The site considered here, on a DUF1993 domain-containing protein from Caulobacter, poses a mixed chemical problem. Its helices place nonpolar side chains among charged ones, while its loops, including a C-terminal tail rich in proline and glycine, offer mainly small hydrocarbon surfaces and backbone groups. A binder has to cover the nonpolar parts without depriving the polar ones of hydrogen-bond partners.

Target sequence: MDLHAIAVPTYVNMMKGLIGQLSKGEAFAAETGLAPADLIGARLAPDMFPLSTQVRFVCVQASDLLRHLTGADSFAPAEDATDFDGLRAQLTDAIARLEAAPASALDAAKDKAVELKLPNGMAFDMTGEQFVRDWGFAQVYFHLTTAYAILRHKGVPLGKADWVPHMFAYIRPGTLPGG

The starting binder is a nanobody of 126 residues: QVQLVESGGGLVQPGGSLRLSCAASGSTINVFGMGWYRQAPGKQRELVAHIFNGGFTNYADSVKGRFTISRDNAKNTVYLQMNSLKPEDTAVYYCNELTQVTPGDGISKSDFKTSWGQGTQVTVSS

The predicted pose of the binder on its target:
């Protein structure tokens, strides 16, 4: 499995989708009178992170992909964004960093040793392939899905098309709803 | 109800450029995508380019590399930058908006409806 070809488009496509979901959330807040802070600070449970943190942690997964596979310095945001422009800017920066990563650098990491250290002191010894397959995808999808769920729970009219908007780049033209 | 107002059409020489604009009014919550279609005399309307939420795009093969679609969310406006124009690009260009009417767990053609602008003429002639 070529790690760059699988991981980078996956992360980038889903992060671009999240930018669209956030923009829809912003429009929803403006049209319904919901304060933006009430959406950005919303969470599914008292002990789960708010939308702002879910978005930041998506960007952390992008940074960690490059850091663990290539030794690159972290670009992870240190703080939650406080408005929709900031949320989108964090994602746009992470996308640009992922898109700039050399394919050869990620692909070389397939069989390399990767140490995943958690803040609580647990550590996991993996190969680069195991890191991407078993940790990276699970983490990025968790935070992506939670961000989607917070927005949907707050009433933003998201649907599955907002989850996989990248699929529309492949649509056969005659099957697009407008023809 | 969304209203779409196109602008930027005109007469241009082969090899020239034009930038089409389409401003959308009304609610934008359910907008999923905006795009451009064109219709030449005696021909059926055809897709030129579409941009979807997230910035994903779809282009007709005949315009790839020459046309670029973009969207300014702050202005609710979609643009079509048309470069290296050819006489074959002569047509009325229609703005299109794709709106989700039944968001949910699936994706179906019936989850969307379309709105159309009035069209703007583009003529490429020496």

Nothing here is tested at the bench: all structures and effects on binding are computed. Residues are numbered sequentially along each chain, not by an antibody scheme. Each round mutates the reference, the best design so far, and is compared with it.

## Round 1: F56V and N58M

Both mutations lie in CDR2, where F56 rests against target N13, K16, P165 and H166, and N58 hydrogen-bonds to the backbone of target A169 and I171. Modelling the pair suggests poorer binding, and the reference stands. V56 reaches only target P165, H166 and A169, while M58 touches I171 without hydrogen bonding. Binder T28 and Y37 also lose hydrogen bonds. Either mutation could be responsible.

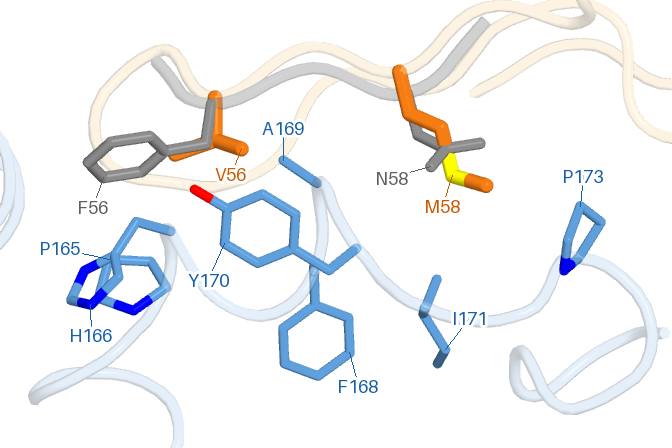
F56V and N58M near target P165, H166, A169 and I171, with old side chains gray, new ones orange and target residues blue. Each close-up shows one of several predicted models, with close polar atoms joined by dashes; some don't hold up in repeat predictions, and the text doesn't count them.

## Round 2: G54I

G54, also in CDR2, only grazes target K16 and G20. The likely result of G54I is worse binding, so glycine stays. The isoleucine meets target K16 and I19, and minor contacts appear elsewhere, but binder S27 and T28 lose their hydrogen bonds to target E31, and binder I29 leaves target P157. The added bulk may shift the nanobody at the expense of CDR1.

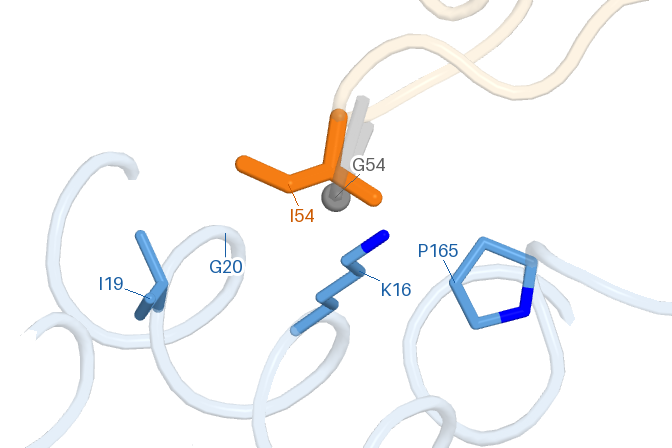
G54I with target K16, I19, G20 and P165.

## Round 3: T102K

T102 lies in CDR3 and has no persistent contact with the target. T102K is predicted to boost binding, and the mutant becomes the reference. The lysine makes no lasting contact either, although binder K109 now touches target T175. An effect on loop conformation or charge is possible, but the contacts do not explain the gain.

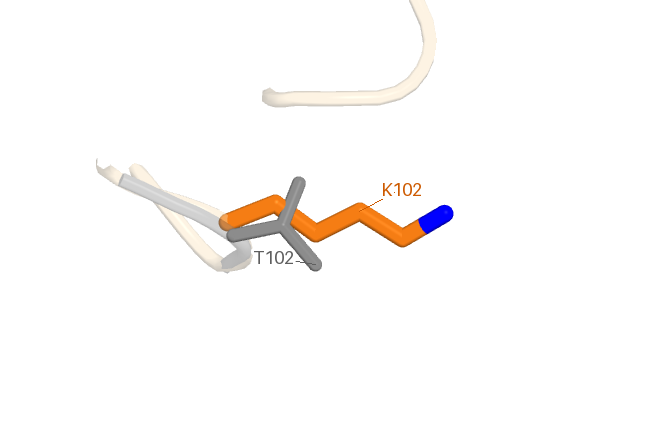
T102K, with no target residue near enough to draw.

## Round 4: T57Y

In CDR2, T57 brushes target A169. On this prediction, T57Y would leave binding about the same, and it is not adopted. The tyrosine is equally peripheral, so its ring presumably finds little surface to cover.

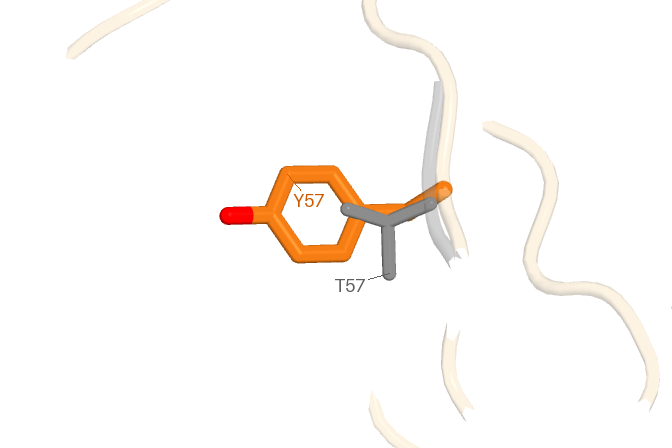
T57Y, with no target residue within drawing range.

## Round 5: L98K

L98, near the start of CDR3, lies against P177 of the target's tail. Modelling L98K suggests far poorer binding, and leucine is retained. The mutant has no reliable binding geometry from which to read contacts. A plausible cause is the cost of placing a charge against a nonpolar proline ring.

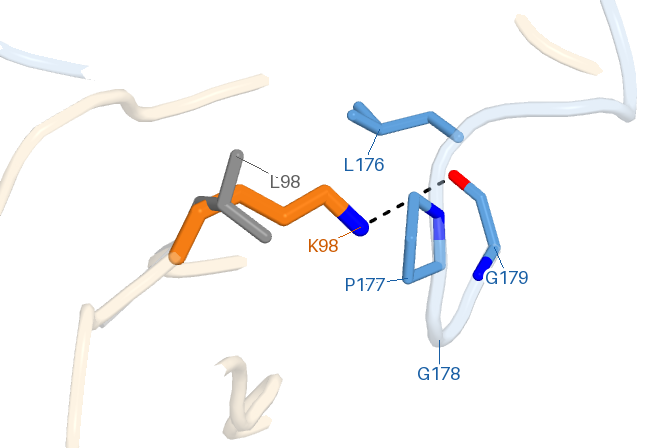
L98K with target L176, P177, G178 and G179.

## Round 6: F32Y

F32 of CDR1 sits against target A161, P165 and F168. The expected result of F32Y is worse binding, and the reference is unchanged. Y32 hydrogen-bonds to the backbone of target A161 and still touches A161 and F168, but loses P165. Binder I107 gains contact with F168. The new bond apparently fails to repay the cost of accommodating a hydroxyl in this nonpolar patch.

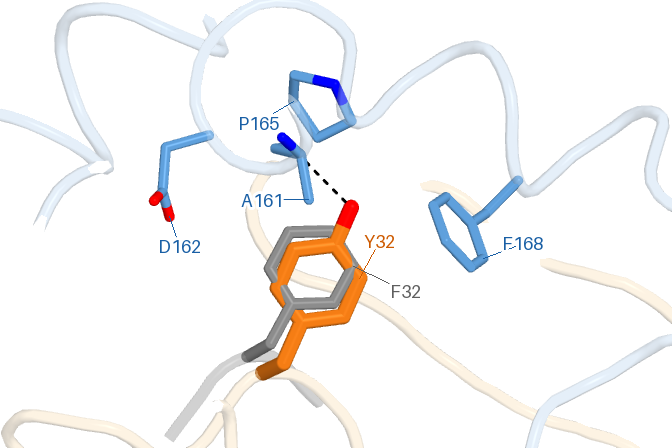
F32Y with target A161, D162, P165 and F168.

## Round 7: G104V

G104 in CDR3 forms a backbone-to-backbone hydrogen bond with target K160. G104V is predicted to reduce binding and is discarded. The bond survives, and the valine adds no contact. Glycine may permit a backbone conformation or close approach that a branched side chain hinders.

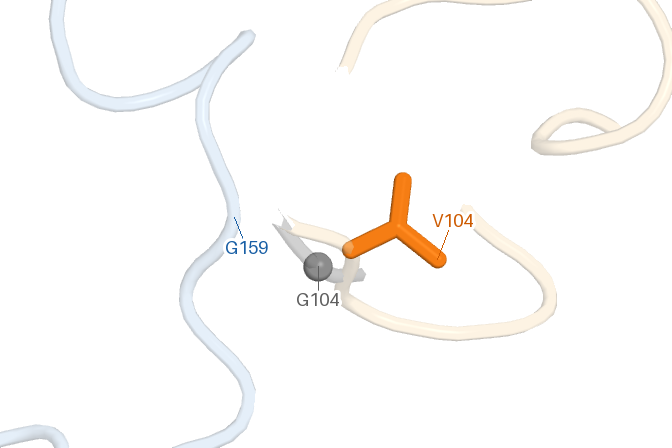
G104V beside target G159.

## Round 8: G104L

The same glycine, bonded to the backbone of target K160, now becomes leucine. On this prediction, binding would be weaker, so G104 remains. The hydrogen bond again persists, while binder F112 loses contact with target A161. Leucine branches farther from the backbone than valine, so the difficulty probably lies in side-chain bulk generally.

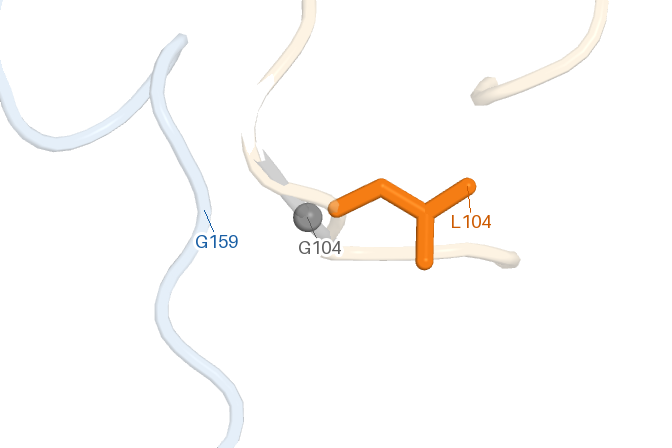
G104L beside target G159.

## Round 9: F56S

Here F56, which spans target N13, K16, P165 and H166, is mutated alone. Modelling F56S suggests poorer binding, and the mutation is dropped. Serine touches only target A169. As with valine in round 1, a small side chain seems unable to bridge the helical segments that the ring joins.

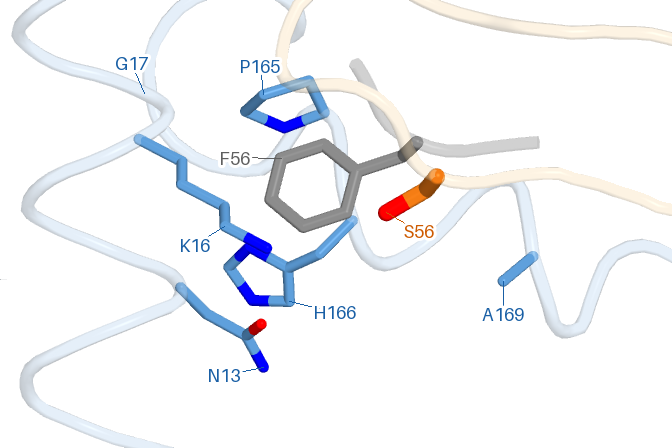
F56S with target N13, K16, P165, H166 and A169.

## Round 10: K109R

K109 of CDR3 lies along target T175 and P177. The likely result of K109R is essentially no change in binding, and lysine is kept. Arginine preserves the P177 contact and hydrogen-bonds to the backbone of target T175 and L176. Such bonds may gain little, since they replace bonds to water.

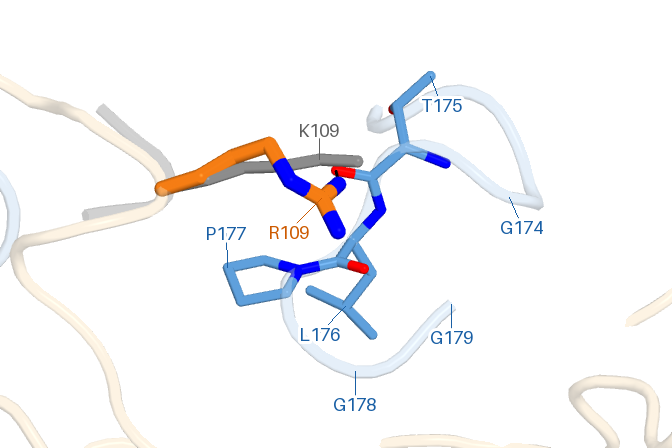
K109R with the target tail from G174 to G179.

## Round 11: F32W and F52E

F32 contacts target A161, P165 and F168, and F52 in CDR2 contacts target F168 and L176. Together, F32W and F52E are predicted to reduce binding greatly, and neither is kept. The complex cannot be modelled with confidence. Tryptophan may crowd its site, and glutamate would put a charge against hydrophobic residues, but their effects cannot be separated.

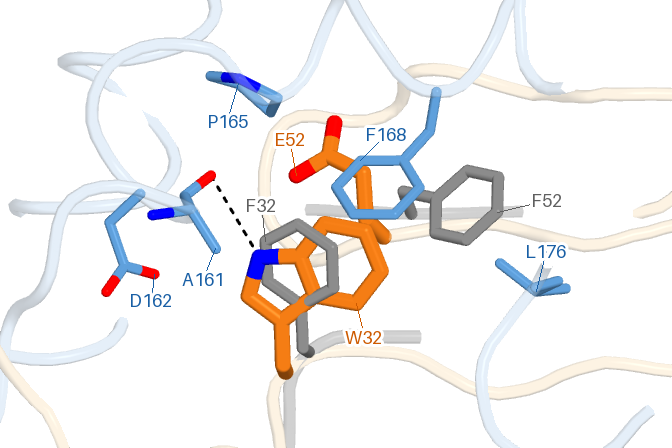
F32W and F52E with target A161, P165, F168 and L176.

## Round 12: F56R

F56R replaces the ring covering target N13, K16, P165 and H166 with a long, charged side chain. On this prediction, binding would be far weaker, and phenylalanine stays. R56 touches target H166 and A169 and hydrogen-bonds to Y170, abandoning the other original partners. In CDR1, S27 loses target E31 and I29 loses target P157. Size alone thus seems insufficient, and repulsion from target K16 may add to the penalty.

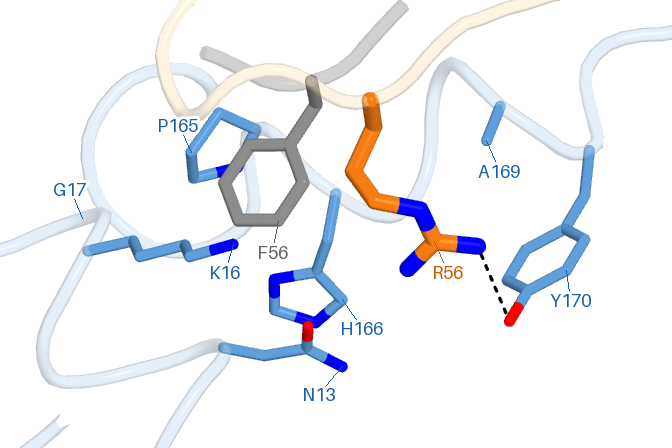
F56R with target N13, K16, P165, H166, A169 and Y170.

## Round 13: I29F

I29 in CDR1 contacts target A27, F28, E31 and P157. Modelling I29F suggests roughly unchanged binding, so the reference stands. The ring keeps these partners and adds target K24, while binder F112 loses target A161. There appears to be room here, but little reward for more hydrophobic surface.

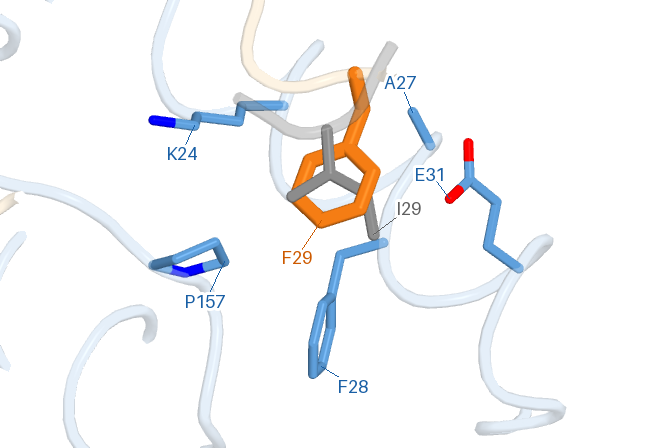
I29F with target K24, A27, F28, E31 and P157.

## Round 14: F112L

F112 of CDR3 touches target A161, F168 and P177. The expected result of F112L is far worse binding, and it is rejected. Leucine reaches only P177. Binder T114 gains a hydrogen bond to that proline's backbone, but binder L98 and K109 lose contacts with the tail. The ring probably organizes a cluster linking the target's helix and tail.

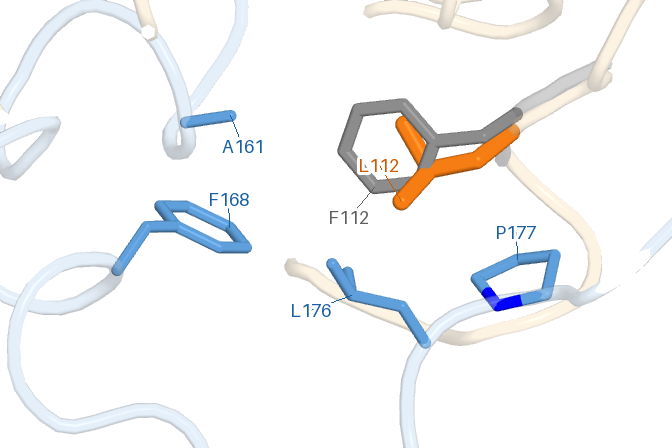
F112L with target A161, F168, L176 and P177.

## Round 15: K109N

K109, resting on target T175 and P177, is now changed to asparagine. The mutation is predicted to reduce binding, and lysine remains. N109 scarcely reaches either residue. Since arginine is tolerated, the position seems to need length, positive charge or both.

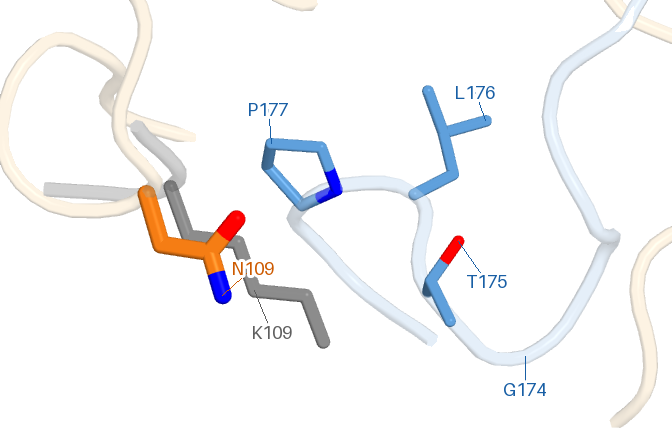
K109N with target G174, T175, L176 and P177.

## Round 16: N53S and N58K

In CDR2, N53 lightly touches target D162 and P165, and N58 in the current reference hydrogen-bonds to the backbone of target A169. On this prediction, the pair would make binding stronger, and both mutations enter the reference. S53 remains marginal, near target G20 and P165. K58 hydrogen-bonds to the backbone of target I171 and lies against I171 and P173, while binder Q100 loses its bond to target K24. Lysine offers both a hydrocarbon stem and a donor, which methionine lacks, although neither mutation can be credited alone.

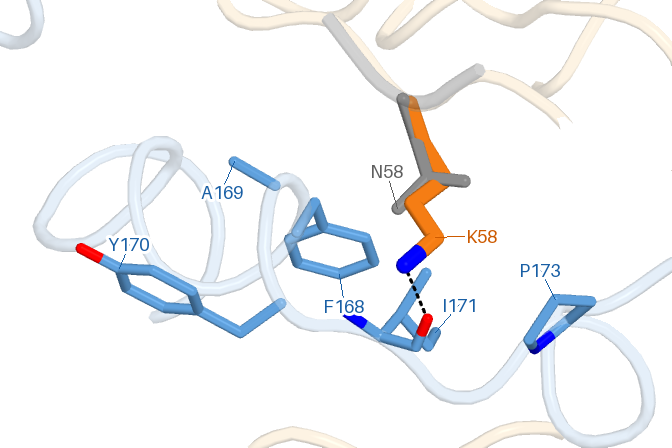
N58K with target F168, A169, Y170, I171 and P173.

## Round 17: I29S

I29, against target A27, F28, E31 and P157, is replaced by a small polar residue. Modelling I29S suggests better binding, and the mutant becomes the reference. Serine still touches A27, F28 and P157, and hydrogen-bonds to E31 through both backbone and side chain. Binder F32 gains contact with target D162, and the backbone of binder P103 bonds to target R152. Given the neutral result with phenylalanine, satisfying the carboxylate seems to matter more than bulk.

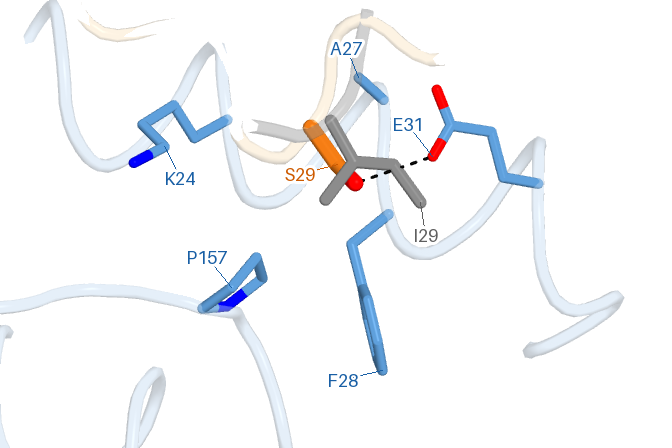
I29S with target K24, A27, F28, E31 and P157.

## Round 18: G106T

G106 in CDR3 skirts target K160. The likely result of G106T is little change in binding, and it is not carried forward. Threonine also barely meets K160, and the newly gained contacts of binder F32 and P103 disappear. This glycine appears more tolerant than G104.

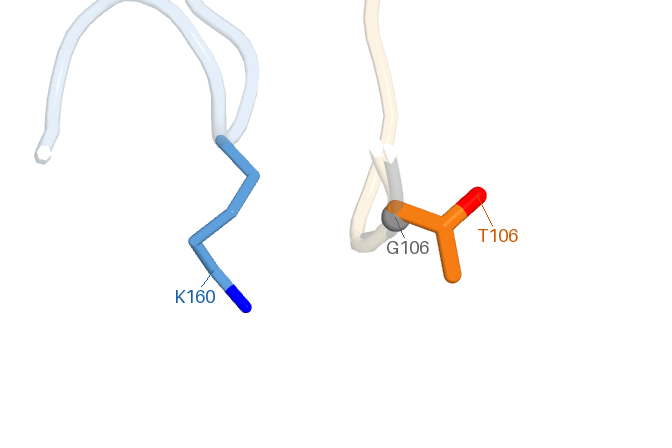
G106T beside target K160.

## What the target asks of a binder

The best design is that of round 17, carrying I29S, N53S, N58K and T102K. Its interface is modelled with confidence, and it is predicted to bind far better than the starting nanobody.

Final sequence: QVQLVESGGGLVQPGGSLRLSCAASGSTSNVFGMGWYRQAPGKQRELVAHIFSGGFTKYADSVKGRFTISRDNAKNTVYLQMNSLKPEDTAVYYCNELTQVKPGDGISKSDFKTSWGQGTQVTVSS

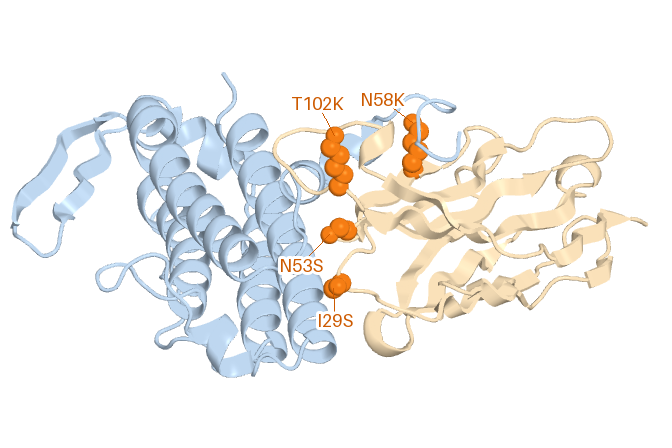
The final complex, with the target pale blue, the binder pale orange and side chains that differ from the start as orange spheres.

The predictions favor a nonpolar center, with phenylalanine at binder positions 32, 56 and 112 covering the target's helical surface around A161, P165 and H166. Binder L98 and F112 hold P177 of the tail. Binder F52, against target F168 and L176, belongs to this center too, though it is never mutated alone. Framework residues Y37, L47 and W116 also contact the tail but are untested.

Around this center, the predictions favor hydrogen-bond donors toward target E31, supplied by binder S27, T28 and S29, and a long basic side chain at binder position 109. Lysine at 58 is favored in combination with serine at 53, and lysine at 102 for reasons that remain unclear. Glycine is preferred at 54 and at 104, where CDR3 pairs with the backbone of target K160.

The changes to avoid, on these predictions, are shrinking the central rings, introducing charge at 56 or 98, adding a hydroxyl at 32, shortening 109, and placing bulky residues at 54 or 104. An extra hydrogen bond is not expected to help when it displaces nonpolar packing.